# Redesigning a minibinder for a MarR-type protein

A histidine on one of the target's helices sat at the heart of this site, where both helices of the binder met it. The target was an HTH marR-type domain-containing protein from Latilactobacillus fuchuensis, and the binder was a 64-residue miniprotein. No binding was measured: every structure and effect here came from a prediction.

Target sequence: MVNQLEKMISIYNRMIREYLNRELRPYNLSESNFYYVLFICDQPGISQKQLLHQLFRQQSIVTKAVNYLIKNDWIEMVIDPNDKRQRLLYPTEHAKAVYPAIKKIAMAGSDYAQTGLTPTETETLNHLVEKAVKHLAPPDQSFE

Starting binder: DADDYELRGLTDAEIMARARRRFRALANFYRNIRAHGGKPEPIAIYFRRLRRKYRRYLALRRRR

The binder's first helix ran from the target's Asp73 and Glu76, past His94, to Pro26 and Tyr27. Its N-terminal loop lay against the target's strands. Each variant carried mutations in the binder and was compared with the template, the best design up to that point.

## 1. Arg8 to Gln, Arg21 to Thr, Ile43 to Gln

Applied to the starting template, these mutations were predicted to disfavor binding. Neither arginine had held a steady contact, and Ile43, on the second helix, had only grazed the target's His94. The variant could not be placed reliably, and such sparse contacts left the loss unexplained.

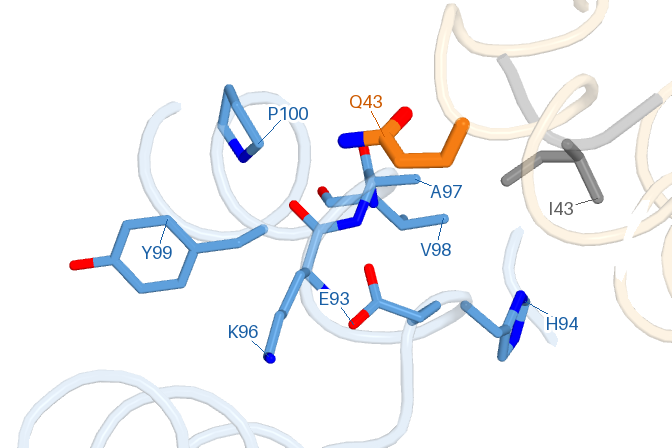
Ile43 to Gln, overlaid on the earlier pose near the target's His94 and Ala97, with the old side chain gray, the new one orange and target residues blue. Only one of the repeated predictions is pictured each time, with dashes for its possible hydrogen bonds; only those that persist from model to model count as bonds in the text.

## 2. Tyr5 to His, Phe29 to Leu

Next to the template, this variant was predicted to bind worse. Tyr5, in the loop, had rested on the target's Val78, and Phe29, on the first helix, against Tyr27, Trp74, His94 and Val98. Both replacements were smaller, but without a dependable pose, neither could be singled out.

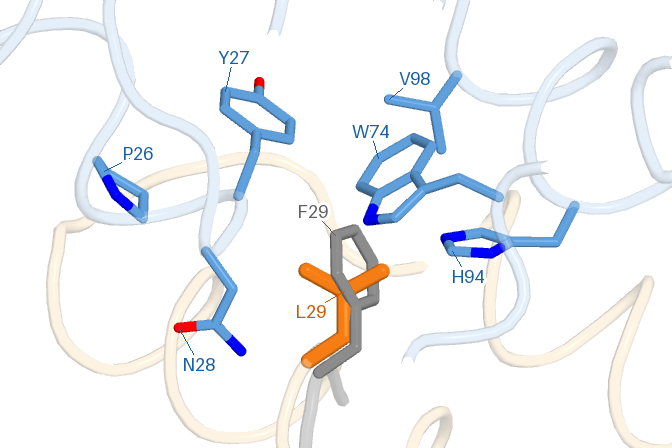
Phe29 to Leu, among the target's Tyr27, Trp74, His94 and Val98.

## 3. Tyr5 to Arg, Arg22 to Leu

For this pair, the predicted call was reduced binding. Arg22, on the first helix, had formed salt bridges with the target's Asp73 and Glu76, which leucine could not do. That was a plausible cause, although the ring on Val78 was also gone and the new pose was uncertain.

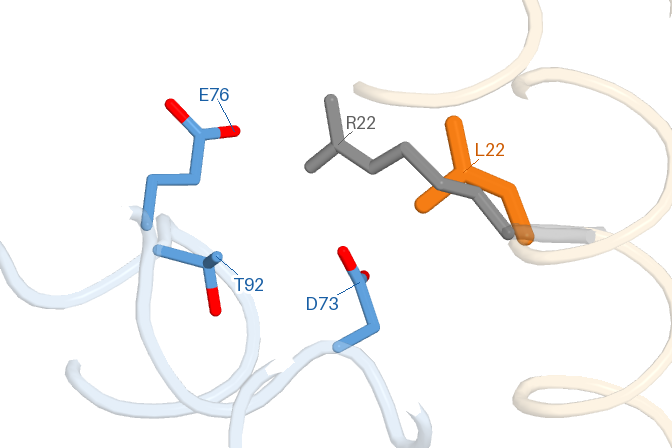
Arg22 to Leu, overlaid on the earlier pose by the target's Asp73 and Glu76.

## 4. Arg21 to Thr, Ile33 to Leu

These first-helix mutations yielded a binder predicted to be about equivalent to the template. Arg21 had lacked a steady partner, while Ile33 had packed on the target's Tyr27, a role leucine could plausibly fill. No trustworthy pose emerged, and the template stayed.

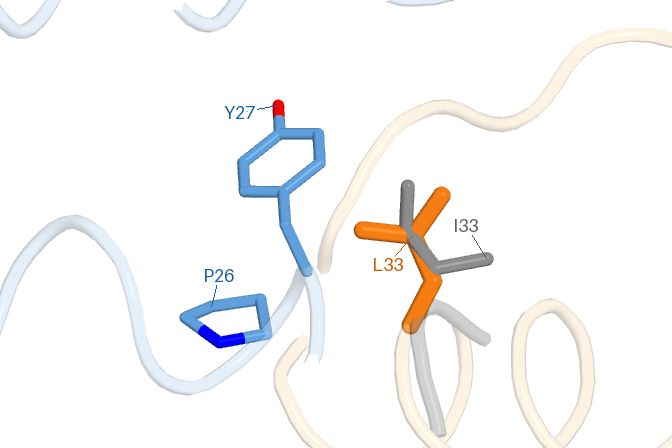
Ile33 to Leu, beside the target's Pro26 and Tyr27.

## 5. Arg21 to Thr

Applied alone, this mutation disfavored binding in the prediction. There was no steady contact to lose and no reliable new pose to explain it. Comparison with variant 4 suggested that Leu33 had offset a cost of Thr21.

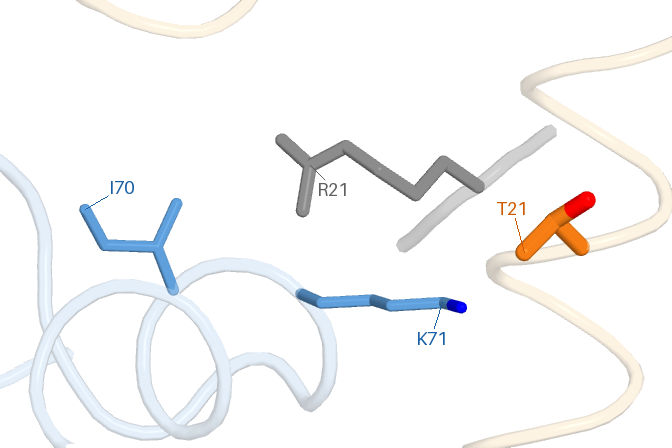
Arg21 to Thr, near the target's Ile70 and Lys71.

## 6. Pro40 to Ala

The alanine variant was expected to bind worse than the template. Pro40, early in the second helix, had no lasting target contact, and the variant's placement was unclear. Proline restricts the backbone, so the effect may have come through the binder's own shape.

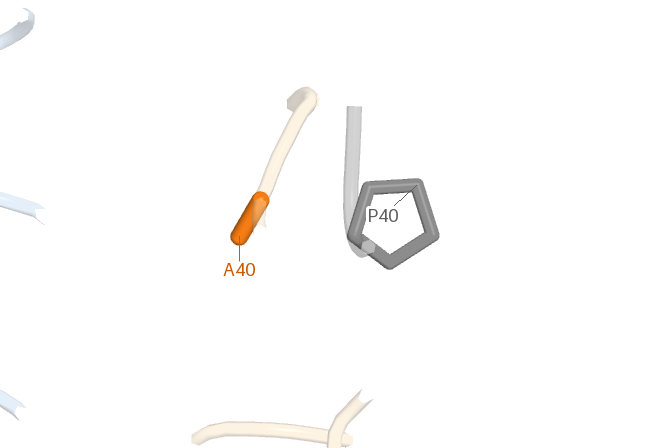
Pro40 to Ala, with no target residue close enough to be drawn.

## 7. Glu6 to Pro, Arg22 to Glu, Pro42 to Leu

Here the prediction was reduced binding, with no well-defined pose. Glu6, in the loop, had sat against the target's like-charged Glu76, and Pro42 had just brushed Ala97. Glu22 would have faced Asp73 and Glu76 with repulsion in place of salt bridges, making it the likeliest, though unproven, cause.

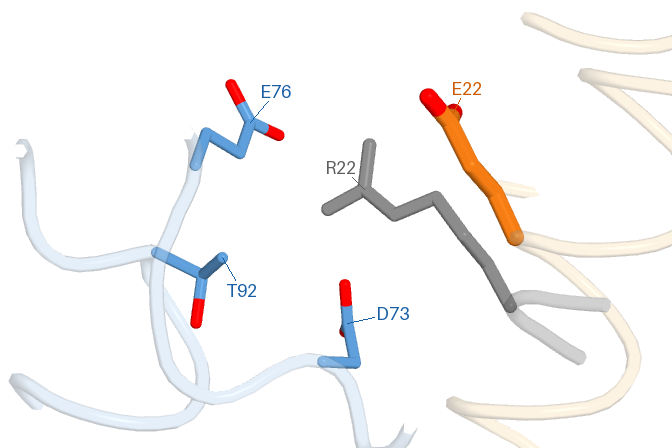
Arg22 to Glu, overlaid on the earlier pose by the target's Asp73 and Glu76.

## 8. Glu6 to Gln, Ala25 to Ser, Asn28 to Gln

Together these yielded a looser predicted binder. Gln6 removed a negative charge beside the target's Glu76, which might have been expected to help. On the first helix, Ala25 had packed on the target's Asn72, and the binder's Asn28 had skimmed the target's own Asn28. With the pose unresolved, the cause remained open.

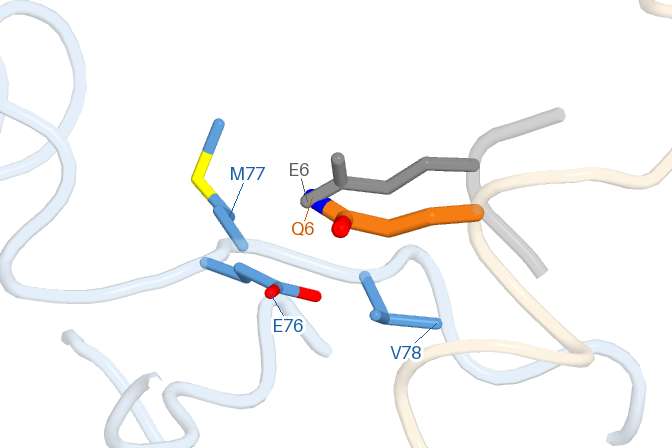
Glu6 to Gln, near the target's Glu76, Met77 and Val78.

## 9. Ala2 to Asp, Ala25 to Ser, Asn32 to Phe

Applied to the template, this set was computed to disfavor binding. Ala2 had leaned on the target's Tyr90, and Ala25 on Asn72. Asn32, on the first helix, had hydrogen-bonded to the target's Asn28 and the backbone of Arg25 and Pro26. Phenylalanine could not make those bonds, a possible reason, though no firm pose showed it.

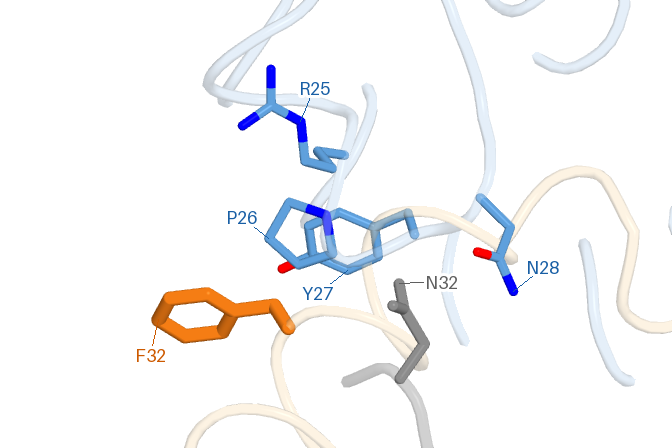
Asn32 to Phe, overlaid on the earlier pose by the target's Arg25, Pro26 and Asn28.

## 10. Arg8 to Gln, Phe29 to Ala

Next to the template, this variant was modelled as binding worse. Arg8 had no steady contact, whereas alanine removed the ring lying against the target's Tyr27, Trp74, His94 and Val98. The variant had no convincing pose, and the two effects could not be separated.

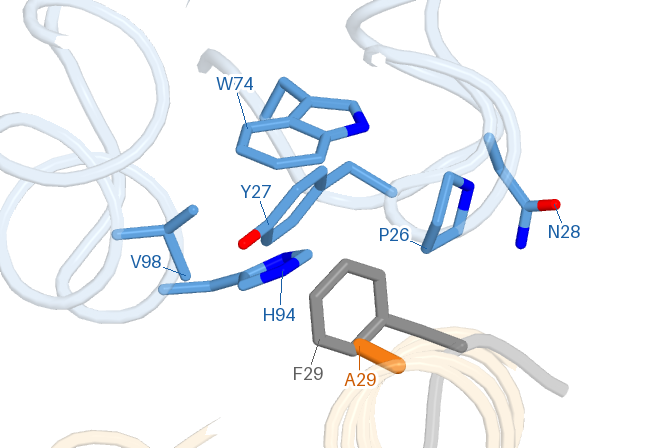
Phe29 to Ala, among the target's Tyr27, Trp74, His94 and Val98.

## 11. Phe23 to Leu, Ile33 to Leu, Tyr46 to Leu

The predicted call for these leucines was greatly enhanced binding, and the variant became the template. Position 23 had no steady target contact before or after. Leu33 kept the packing on the target's Tyr27 and added Pro26. On the second helix, Leu46 gave up tyrosine's hydrogen bond to Asp73 but still packed on Erroneously-free surfaces of Glu93 and His94. A better nonpolar fit may have contributed, but no single mutation could take the credit.

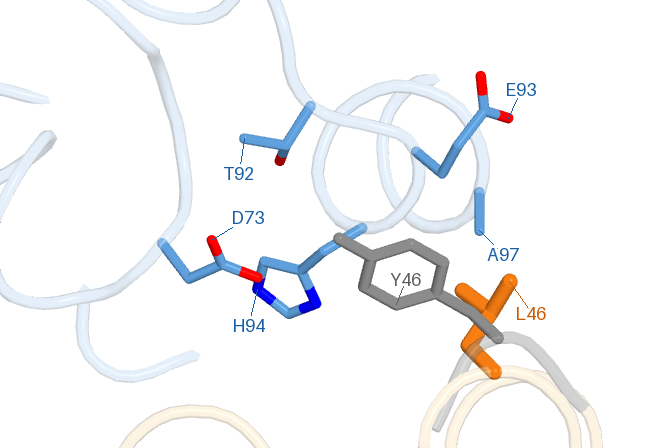
Tyr46 to Leu, near the target's Asp73, Glu93 and His94.

## 12. Asp3 to Lys, Asn32 to His

On the new template, this pair yielded a far looser predicted binder with no dependable pose. Lys3 reversed a loop charge that had been unfavorable near the target's Glu76. Suspicion therefore fell more on His32, whose ring may not have matched asparagine's hydrogen bonds to Arg25, Pro26 and Asn28 of the target.

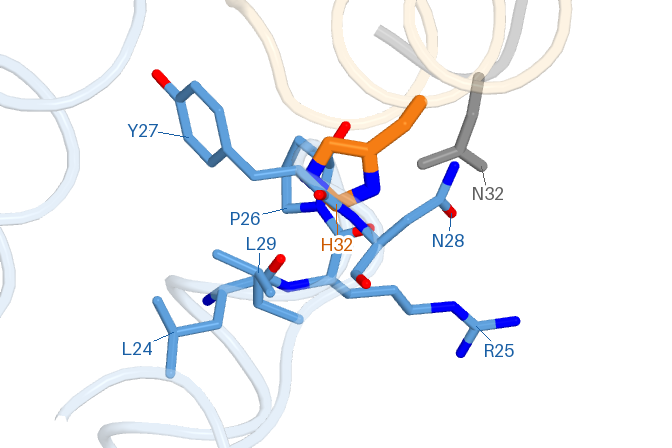
Asn32 to His, overlaid on the earlier pose by the target's Arg25, Pro26 and Asn28.

## 13. Arg21 to Glu, Arg22 to Gln, Phe29 to Leu

These mutations strongly disfavored predicted binding and left the pose in doubt. In this template, Arg21 had hydrogen-bonded to the backbone of the target's Ile70, and Arg22 had still paired with Asp73 and Glu76. Shedding positive charge beside those acids probably hurt, although the loss of the Phe29 ring clouded the reading.

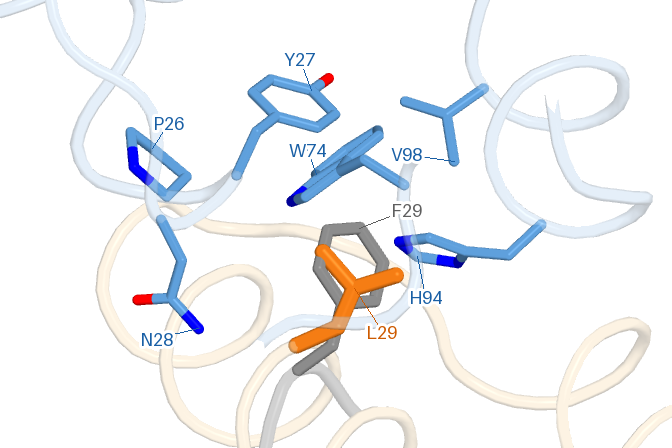
Phe29 to Leu, overlaid on the earlier pose among the target's Tyr27, Trp74 and His94.

## 14. Glu6 to Arg, Phe29 to Ile, Asn32 to Leu

Compared with the template, this variant was predicted to bind far worse and could not be positioned reliably. Arg6 offered a complementary charge to the target's Glu76, while Ile29 replaced the ring beside Trp74. Leu32 resembled asparagine in size but lacked its hydrogen-bonding amide, again pointing tentatively to position 32.

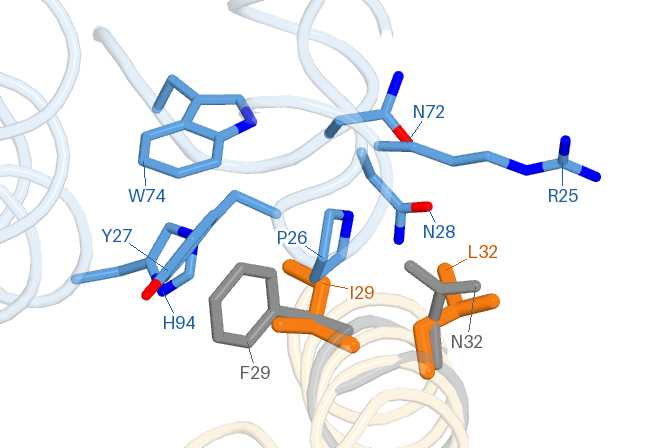
Phe29 to Ile and Asn32 to Leu, overlaid on the earlier pose near the target's Pro26, Tyr27, Asn28 and Trp74.

## 15. Phe29 to Ala

For this single mutation, the prediction was greatly enhanced binding, and it was carried forward. Phenylalanine had packed on the target's Tyr27, Trp74, His94 and Val98, whereas alanine merely grazed His94. Lost contacts could not explain a gain, but the ring may have crowded this template's interface. Variant 10 had fared worse with the same alanine, so either its Gln8 or its earlier background evidently mattered.

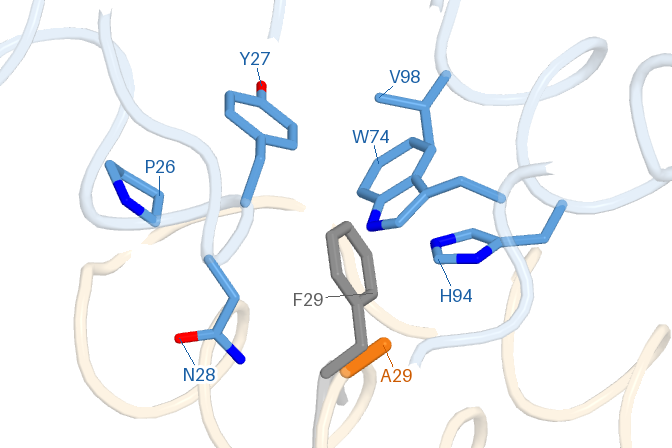
Phe29 to Ala, facing the target's Tyr27, Trp74, His94 and Val98.

## 16. Asn32 to Gln, Leu46 to Arg

These mutations yielded a far looser binder in the model, with no settled pose. Glutamine kept the amide but lengthened its reach, perhaps misaligning the bonds to the target's Arg25, Pro26 and Asn28. Arginine put a long, charged chain where leucine had packed on Glu93 and His94. Either could have been responsible.

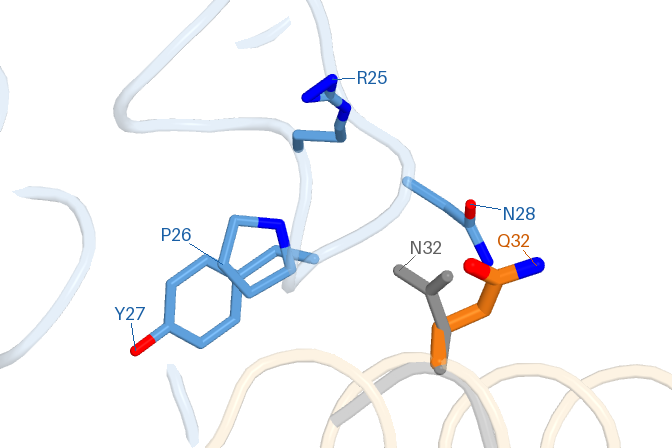
Asn32 to Gln, overlaid on the earlier pose by the target's Arg25, Pro26 and Asn28.

## 17. Arg21 to Thr

Applied to the current template, this mutation was predicted to disfavor binding. Arginine's hydrogen bond to the target's Ile70 backbone gave way to a glancing touch on Lys71, while the binder's Leu26 gained packing on Asp73. The lost bond may have mattered, but variant 5 had suffered with no such bond to lose.

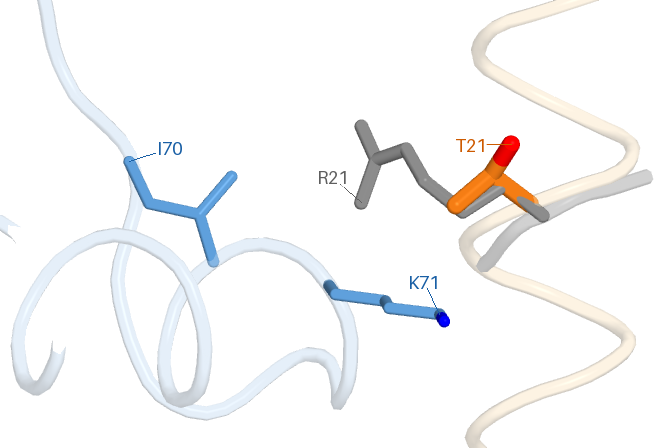
Arg21 to Thr, beside the target's Ile70 and Lys71.

## 18. Ala19 to Leu, Arg21 to Thr

Next to the template, this variant was predicted to bind better, and it took the template's place. Thr21 again lacked the Ile70 bond but now packed on the target's Lys71. The binder's loop also rearranged: Tyr5 and Glu6 left the target's Val78, Arg8 settled onto it, and Tyr5 packed on and hydrogen-bonded to Glu76.

Only Leu19 distinguished this from variant 17. Position 19, on the first helix, had no steady target contact before or after, so the leucine presumably acted indirectly, perhaps by repositioning the loop.

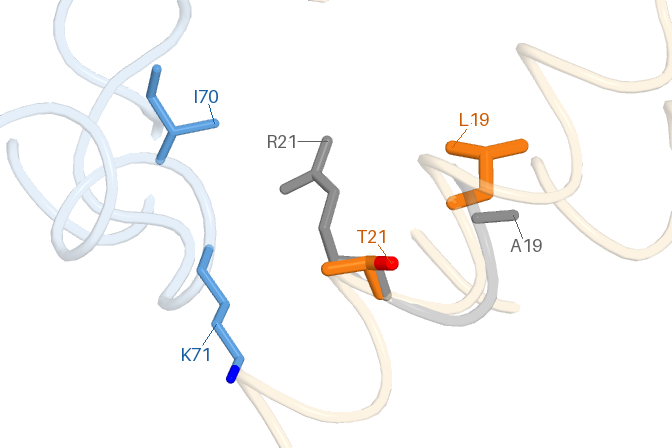
Arg21 to Thr and Ala19 to Leu, with the target's Ile70 and Lys71.

## What this target wanted

Variant 18 was the best design overall, predicted to bind far better than the start and with a confidently modelled interface. It carried Leu19, Thr21, Leu23, Ala29, Leu33 and Leu46.

Final binder: DADDYELRGLTDAEIMARLRTRLRALANAYRNLRAHGGKPEPIAILFRRLRRKYRRYLALRRRR

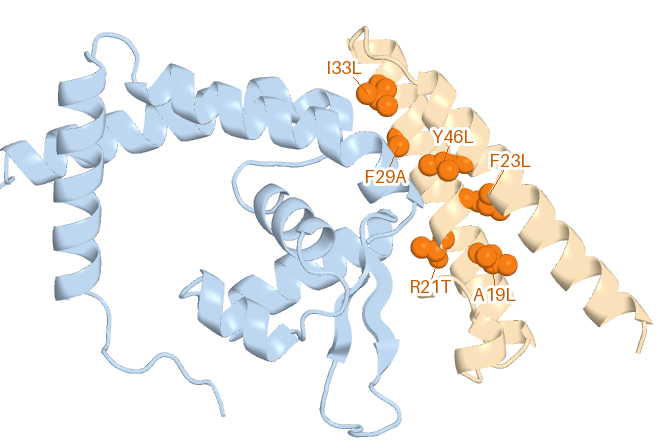
The final complex, with the target pale blue, the binder pale orange and side chains that differ from the start as orange spheres.

The predictions favored positive charge facing the target's acids. The binder's Arg22 paired with Asp73 and Glu76, while Arg8 and Arg18 paired with Glu76 and hydrogen-bonded to the backbones of Met77 and Ile70, respectively. At the other end, they favored the short amide of Asn32 against the target's Arg25, Pro26 and Asn28.

For packing, they favored modest nonpolar side chains: Ala25 on the target's Asn72, Leu26 and Leu46 around His94, and Leu33 on Pro26 and Tyr27. Once the leucines of variant 11 were present, position 29 did better with alanine than phenylalanine. Thr21 was part of a gain only alongside Leu19.

The predictions argued against replacing Arg22 or Asn32, since every variant that did so fared worse, though always with other mutations present. They also discouraged replacing Pro40 with alanine, and keeping a bulky ring at position 29 simply because it touched so much of the target.